Interviewer: A phenylalanine sits on a loop beside the strands of our target, a T9SS type A sorting domain-containing protein from Chitinophagaceae. Facing it is a 79-residue minibinder.

The target is: MKYFYKILLLFFVFCCINANSYASNDGVFPDKIIRLVQCYPNPAVASINFEIPIQTEKSYILSIYNFIGKKVDEMRLNNGRTTVQLDNYFRGLYVYQVRDKQGELIESGKFQVIR

The binder starts as: SEEEIVKKRKEFAKIRSKIVEELRKRKNFKYEIGIEEMEDDEGNFGFFLMVRPKENPSKERYYTLEQAKKILEELKAQQ

Backbone model:
Amino acid sequence: MKYFYKILLLFFVFCCINANSYASNDGVFPDKIIRLVQCYPNPAVASINFEIPIQTEKSYILSIYNFIGKKVDEMRLNNGRTTVQLDNYFRGLYVYQVRDKQGELIESGKFQVIR
Amino acid sequence: SEEEIVKKRKEFAKIRSKIVEELRKRKNFKYEIGIEEMEDDEGNFGFFLMVRPKENPSKERYYTLEQAKKILEELKAQQ
């Protein structure tokens, strides 16, 4: 009687905490709070940076889409700064997506190219 | 063309509505599901599905139409 209650209570609390964390068991929309990637400058002229400021050995895939949803670029992001040259981009609005190696969308955003 | 824009807008609206329905079935009220419209100087339009976490709206995500269709398929498969 003495330890069963304590063990059961500990397990119940642990399940509640994990259930809340994976209440994003949305499965489809990961529920991360911390931004992974900093995108600047916005608006951009000649180049734009995608920076992962945290220390990580993980790499990610950056995909860039024009405003009508056509993919115009794709590249790997690692820890630190990745610079994209915009020489061949038309001015206008773009959407970016950052995915992990499993294909899960971690983050997305918008940027504008101006001249 | 304007016909292509209207068709695309309707297609996104249909997919959005179905995703909202699937989330409601799961009693998942954590997200605002919308459509992000973008227009250039020449009157051309582009569309993305927008998914905005209510608790952290700055973490909104944008999906293409094909990605939105895949999301709907995945939601239905988890039933």

What is our evidence?

Designer: Every structure and outcome here comes from computation, with nothing measured. That phenylalanine is target F67, and the binder's first two strands lie against it.

Interviewer: The first round is Y62F, in the binder's third strand. The tyrosine packs on target V95, S108, G109 and K110, and its backbone hydrogen-bonds to Q97 and S108.

Designer: It scores level with the start, so tyrosine stays. Phenylalanine keeps the backbone bonds and the packing on G109 and K110, suggesting the hydroxyl adds little.

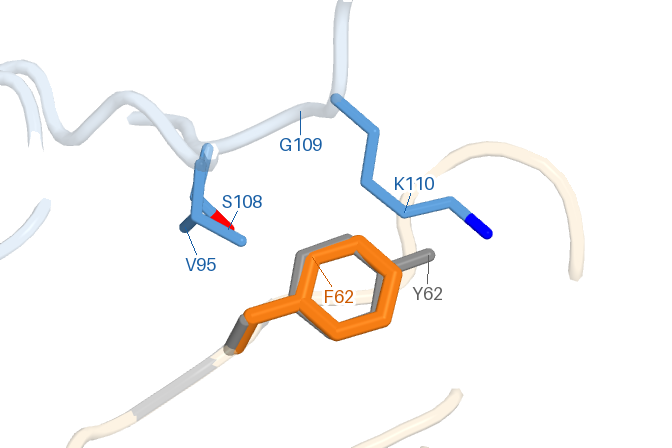
Y62F beside target V95, S108, G109 and K110, with the old side chain gray, the new one orange and target residues blue. These views use one predicted model apiece and draw its polar contacts as dashes; only those that persist from model to model count as bonds in the text.

Interviewer: What about F48L? That second-strand ring rests on target Y65, F67, G69 and V95.

Designer: It scores far below the running best, and no reliable bound arrangement emerges. Leucine is also hydrophobic, but probably lacks the breadth to cover this aromatic patch.

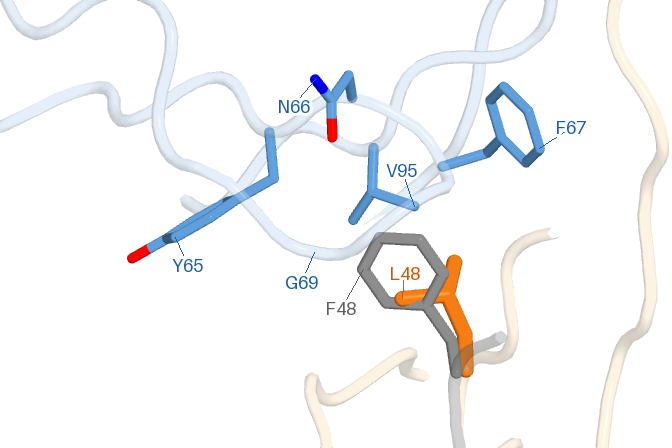
F48L with target Y65, N66, F67, G69 and V95.

Interviewer: And M38G, in the first strand, where methionine touches target F67, L93, V95 and K110?

Designer: Far below, with the binder's placement uncertain. Removing the side chain likely uncovers a hydrophobic patch, and glycine may also loosen the strand.

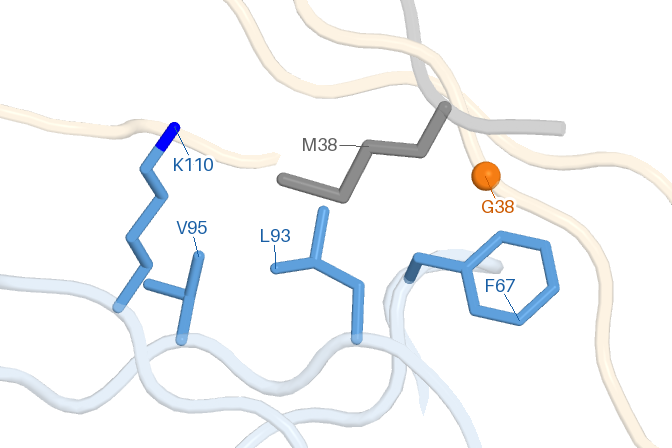
M38G with target F67, L93, V95 and K110.

Interviewer: Nearby, E36Y replaces a glutamate salt-bridged to target K110.

Designer: That scores far below the running best. Tyrosine packs on K110, while binder M38 loses touch with V95 and K110. A neutral ring apparently cannot stand in for the charge pair.

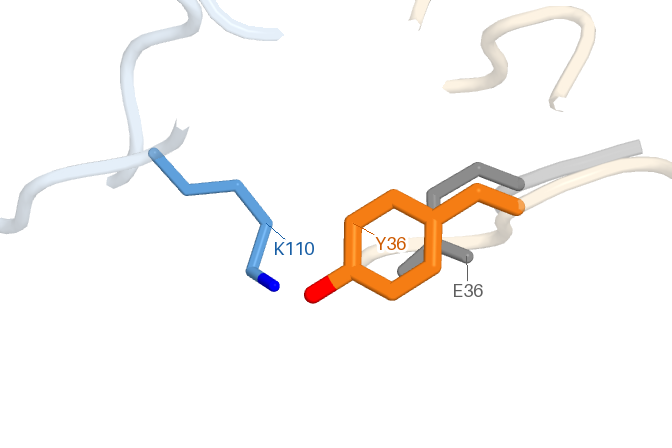
E36Y beside target K110.

Interviewer: Next is K59M, in a loop. The lysine packs on target I33 and R35, hydrogen-bonds to I34's backbone and pairs with E107, with its charge close to R35's.

Designer: It scores above the start and becomes the running best. Methionine packs on target K32, I34, R35 and E107, and binder Y31 gains a hydrogen bond to target D31. Relief of the repulsion from R35 plausibly outweighs the lost polar bonds.

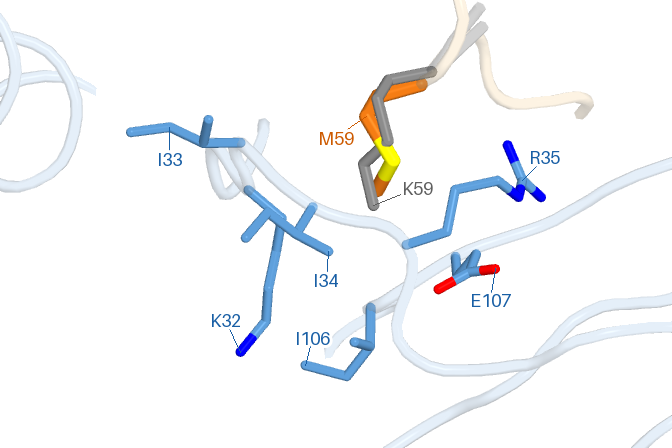
K59M among target K32, I33, I34, R35, I106 and E107.

Interviewer: Then Y31K? This first-strand tyrosine packs on target F29 and hydrogen-bonds to its backbone and to D31.

Designer: The two designs score about even, so Y31 remains. Lysine still touches F29 and forms salt bridges with target D26 and D31, but binder K30 loses its own bridge to D31. The gains and losses may cancel.

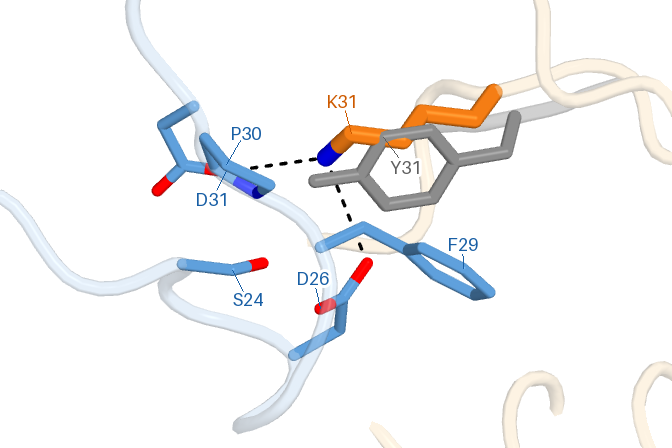
Y31K with target S24, D26, F29, P30 and D31.

Interviewer: F47L changes a second-strand residue that only grazes target F67.

Designer: It scores below the running best. Leucine grazes F67 too, and binder K30's bridge to target D31 disappears, as it did without penalty in the previous round. The contacts leave this result unexplained.

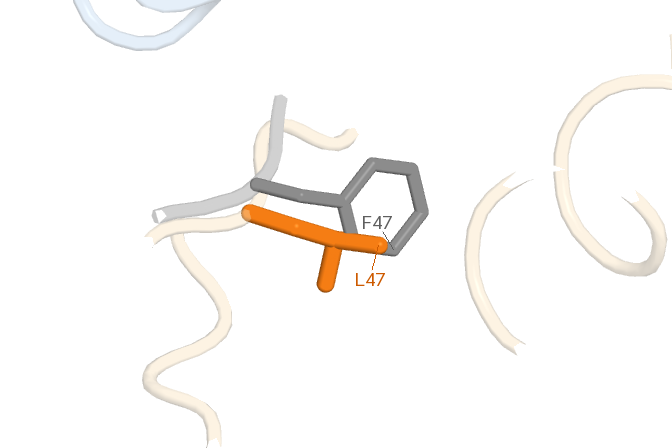
F47L, with no target residue near enough to draw.

Interviewer: How does Y63M fare? The third-strand tyrosine lies against target F29 and L105.

Designer: Level, and it is not kept. Methionine reaches both residues, so a flexible hydrophobic chain seems to serve as well as the ring.

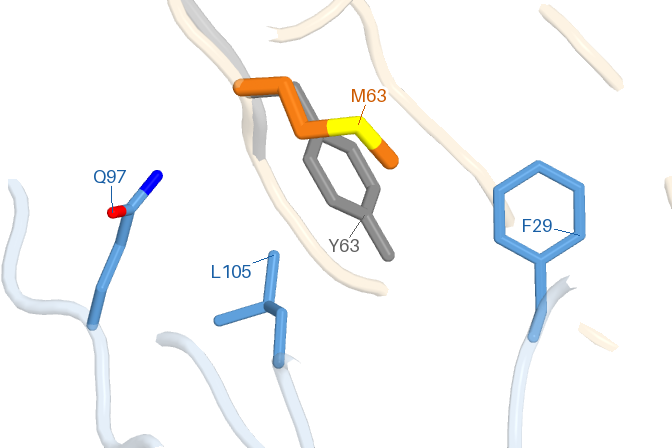
Y63M with target F29, Q97 and L105.

Interviewer: Y62F returns, now alongside M59. The tyrosine still packs on target V95 and S108 through K110, with backbone bonds to Q97 and S108.

Designer: It ties with the running best, which stands. All those contacts survive this time, again suggesting the hydroxyl is dispensable.

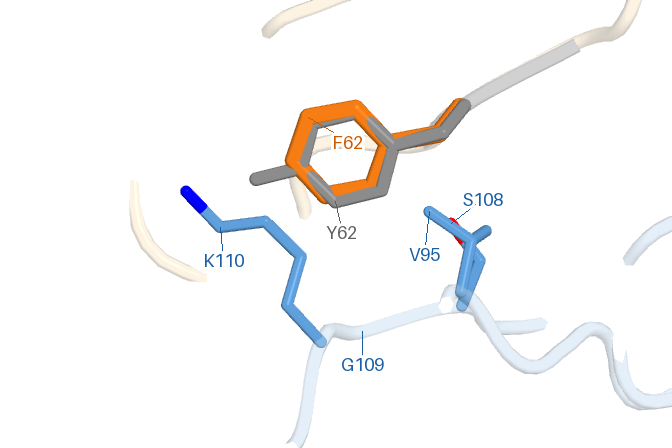
Y62F against target V95, S108, G109 and K110.

Interviewer: N56E replaces a loop asparagine hydrogen-bonded to the backbone of target I33.

Designer: It scores neither above nor below, so asparagine stays. Glutamate finds no lasting partner, while binder P53 now packs on target I33. The original bond appears to contribute little.

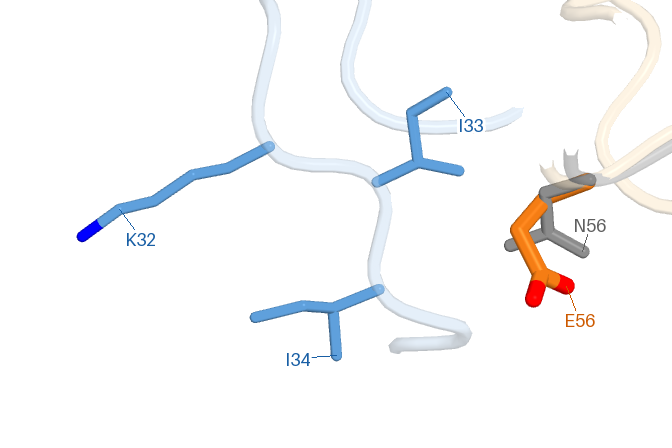
N56E near target K32, I33 and I34.

Interviewer: In the same loop, what of S58G? The serine's backbone hydrogen-bonds to target R35.

Designer: The running best holds, with the variant scoring about the same. Glycine only brushes R35, so that bond also looks expendable.

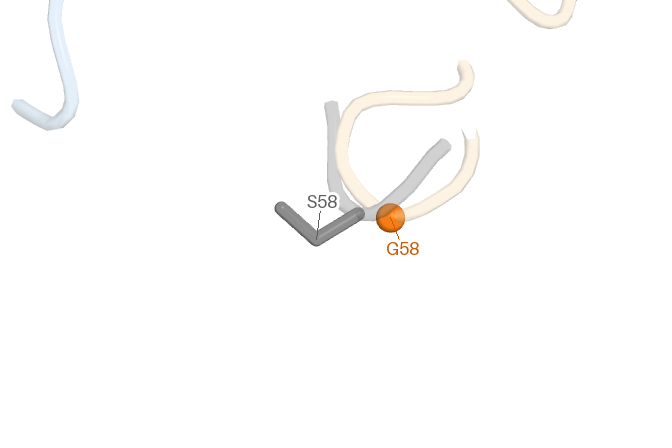
S58G, with no target residue close enough to show.

Interviewer: Now R61F, in the third strand. Arginine packs on target L105 and hydrogen-bonds to P30's backbone.

Designer: This scores above the running best and takes its place, carrying M59 along. The ring packs on target P30, I33, L105 and E107, a largely nonpolar pocket that probably suits it better than a charge. Binder I19 and I33 also settle on target F29, and binder Y31 trades its hydrogen bonds for one to P30's backbone.

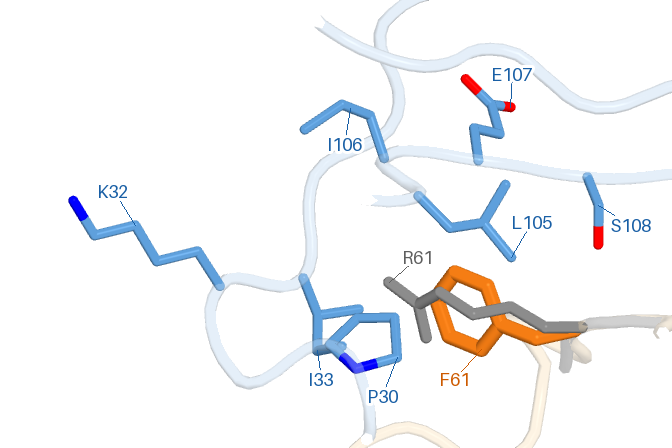
R61F among target P30, K32, I33, L105, I106, E107 and S108.

Interviewer: And F45K? That second-strand phenylalanine just skims target F67 and I68.

Designer: It scores on a par and is set aside. Lysine skims the same residues, so the position is probably too peripheral for the charge to matter.

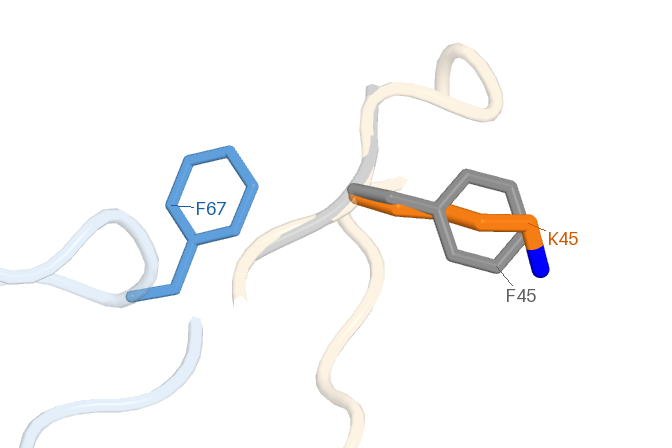
F45K near target F67.

Interviewer: Y62F comes up with F61 next door. The tyrosine has its usual packing on target V95 and S108 through K110, and its backbone bonds.

Designer: Level again, and tyrosine stays. Phenylalanine preserves those contacts, though binder N28 loses a hydrogen bond to target D26. Either ring seems adequate.

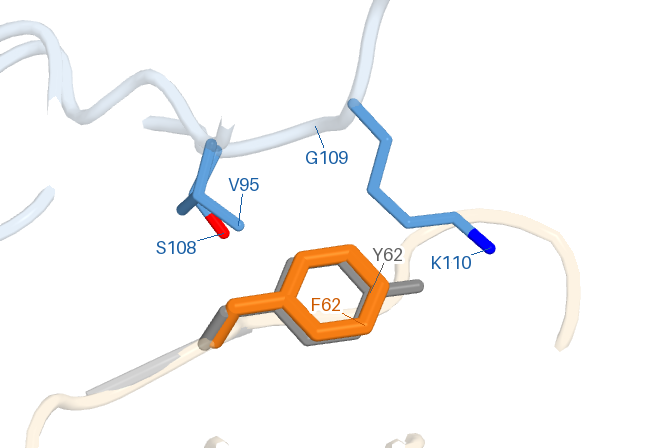
Y62F alongside target V95, S108, G109 and K110.

Interviewer: What happens with Q67I, in the binder's second helix? Glutamine hydrogen-bonds to target Y65 and Q97.

Designer: It scores far below the running best. Isoleucine hardly reaches Y65, Q97 or R99, and binder E60 loses its backbone bond to target S108. A short, branched hydrocarbon cannot replace the amide's hydrogen bonds, which likely help seat the binder.

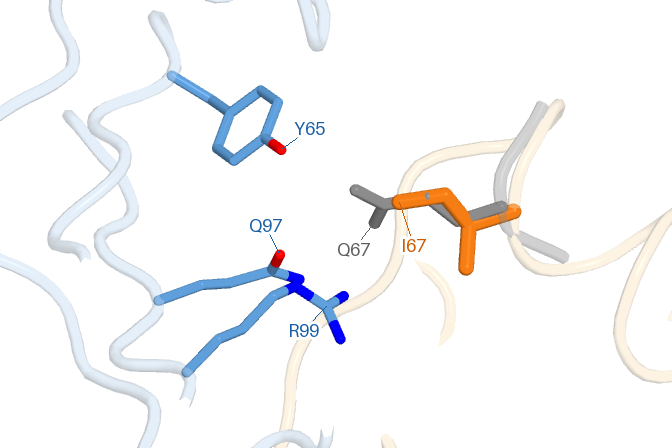
Q67I facing target Y65, Q97 and R99.

Interviewer: M38L revisits the methionine on target F67, L93, V95 and K110.

Designer: This one scores even with the running best and is not adopted. Leucine keeps only F67 and L93. Set against the glycine result, that suggests hydrophobic bulk on those residues is what counts.

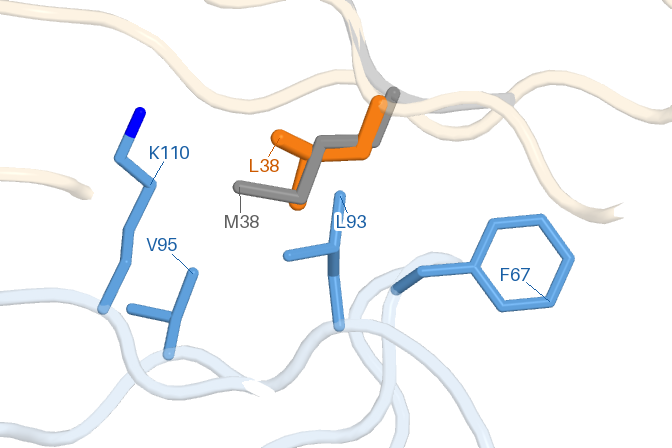
M38L with target F67, L93, V95 and K110.

Interviewer: And N44E, where a second-strand asparagine packs on target F67?

Designer: It scores about the same, so N44 stays. Glutamate also packs on F67, a contact that seems indifferent to the added charge.

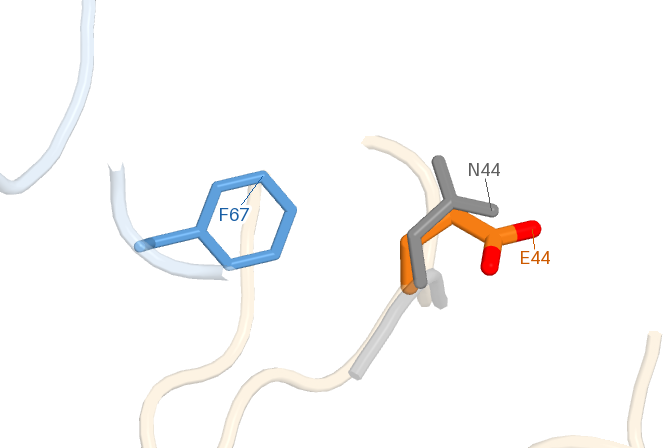
N44E beside target F67.

Interviewer: Which design is best overall?

Designer: The one carrying the substitutions K59M and R61F. It scores above the start, and its predicted interface is confident.

Its sequence is: SEEEIVKKRKEFAKIRSKIVEELRKRKNFKYEIGIEEMEDDEGNFGFFLMVRPKENPSMEFYYTLEQAKKILEELKAQQ

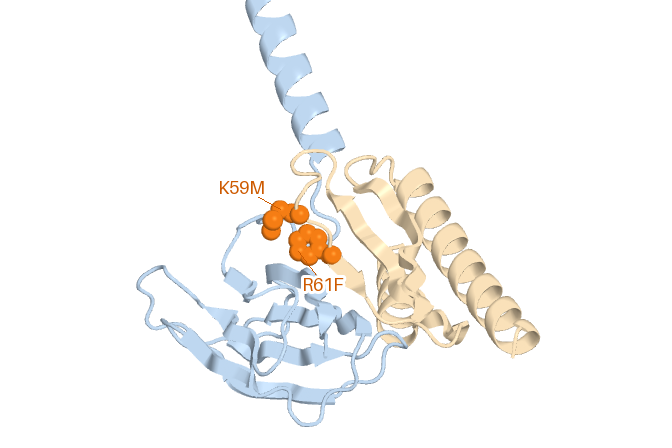
The final complex, target pale blue and binder pale orange, with side chains that differ from the start as orange spheres.

Interviewer: So what does this target want from a binder?

Designer: The predictions favor a broad aromatic ring at binder position 48, over target Y65, F67 and V95, and methionine or leucine at 38, against F67 and L93. They favor polar partners in particular places: E36 for target K110, and Q67 for target Y65 and Q97. Uncharged, hydrophobic side chains do better at 59, beside target R35, and at 61, between target P30, I33 and L105.

Position 62 accepts either ring tested, with its backbone bonded to the target, and 31, 44, 45, 56, 58 and 63 each tolerate the change tried. For predicted binding, avoid leucine at 47 or 48, glycine at 38, a positive charge beside target R35, and trading the polar groups at 36 and 67 for hydrophobic bulk.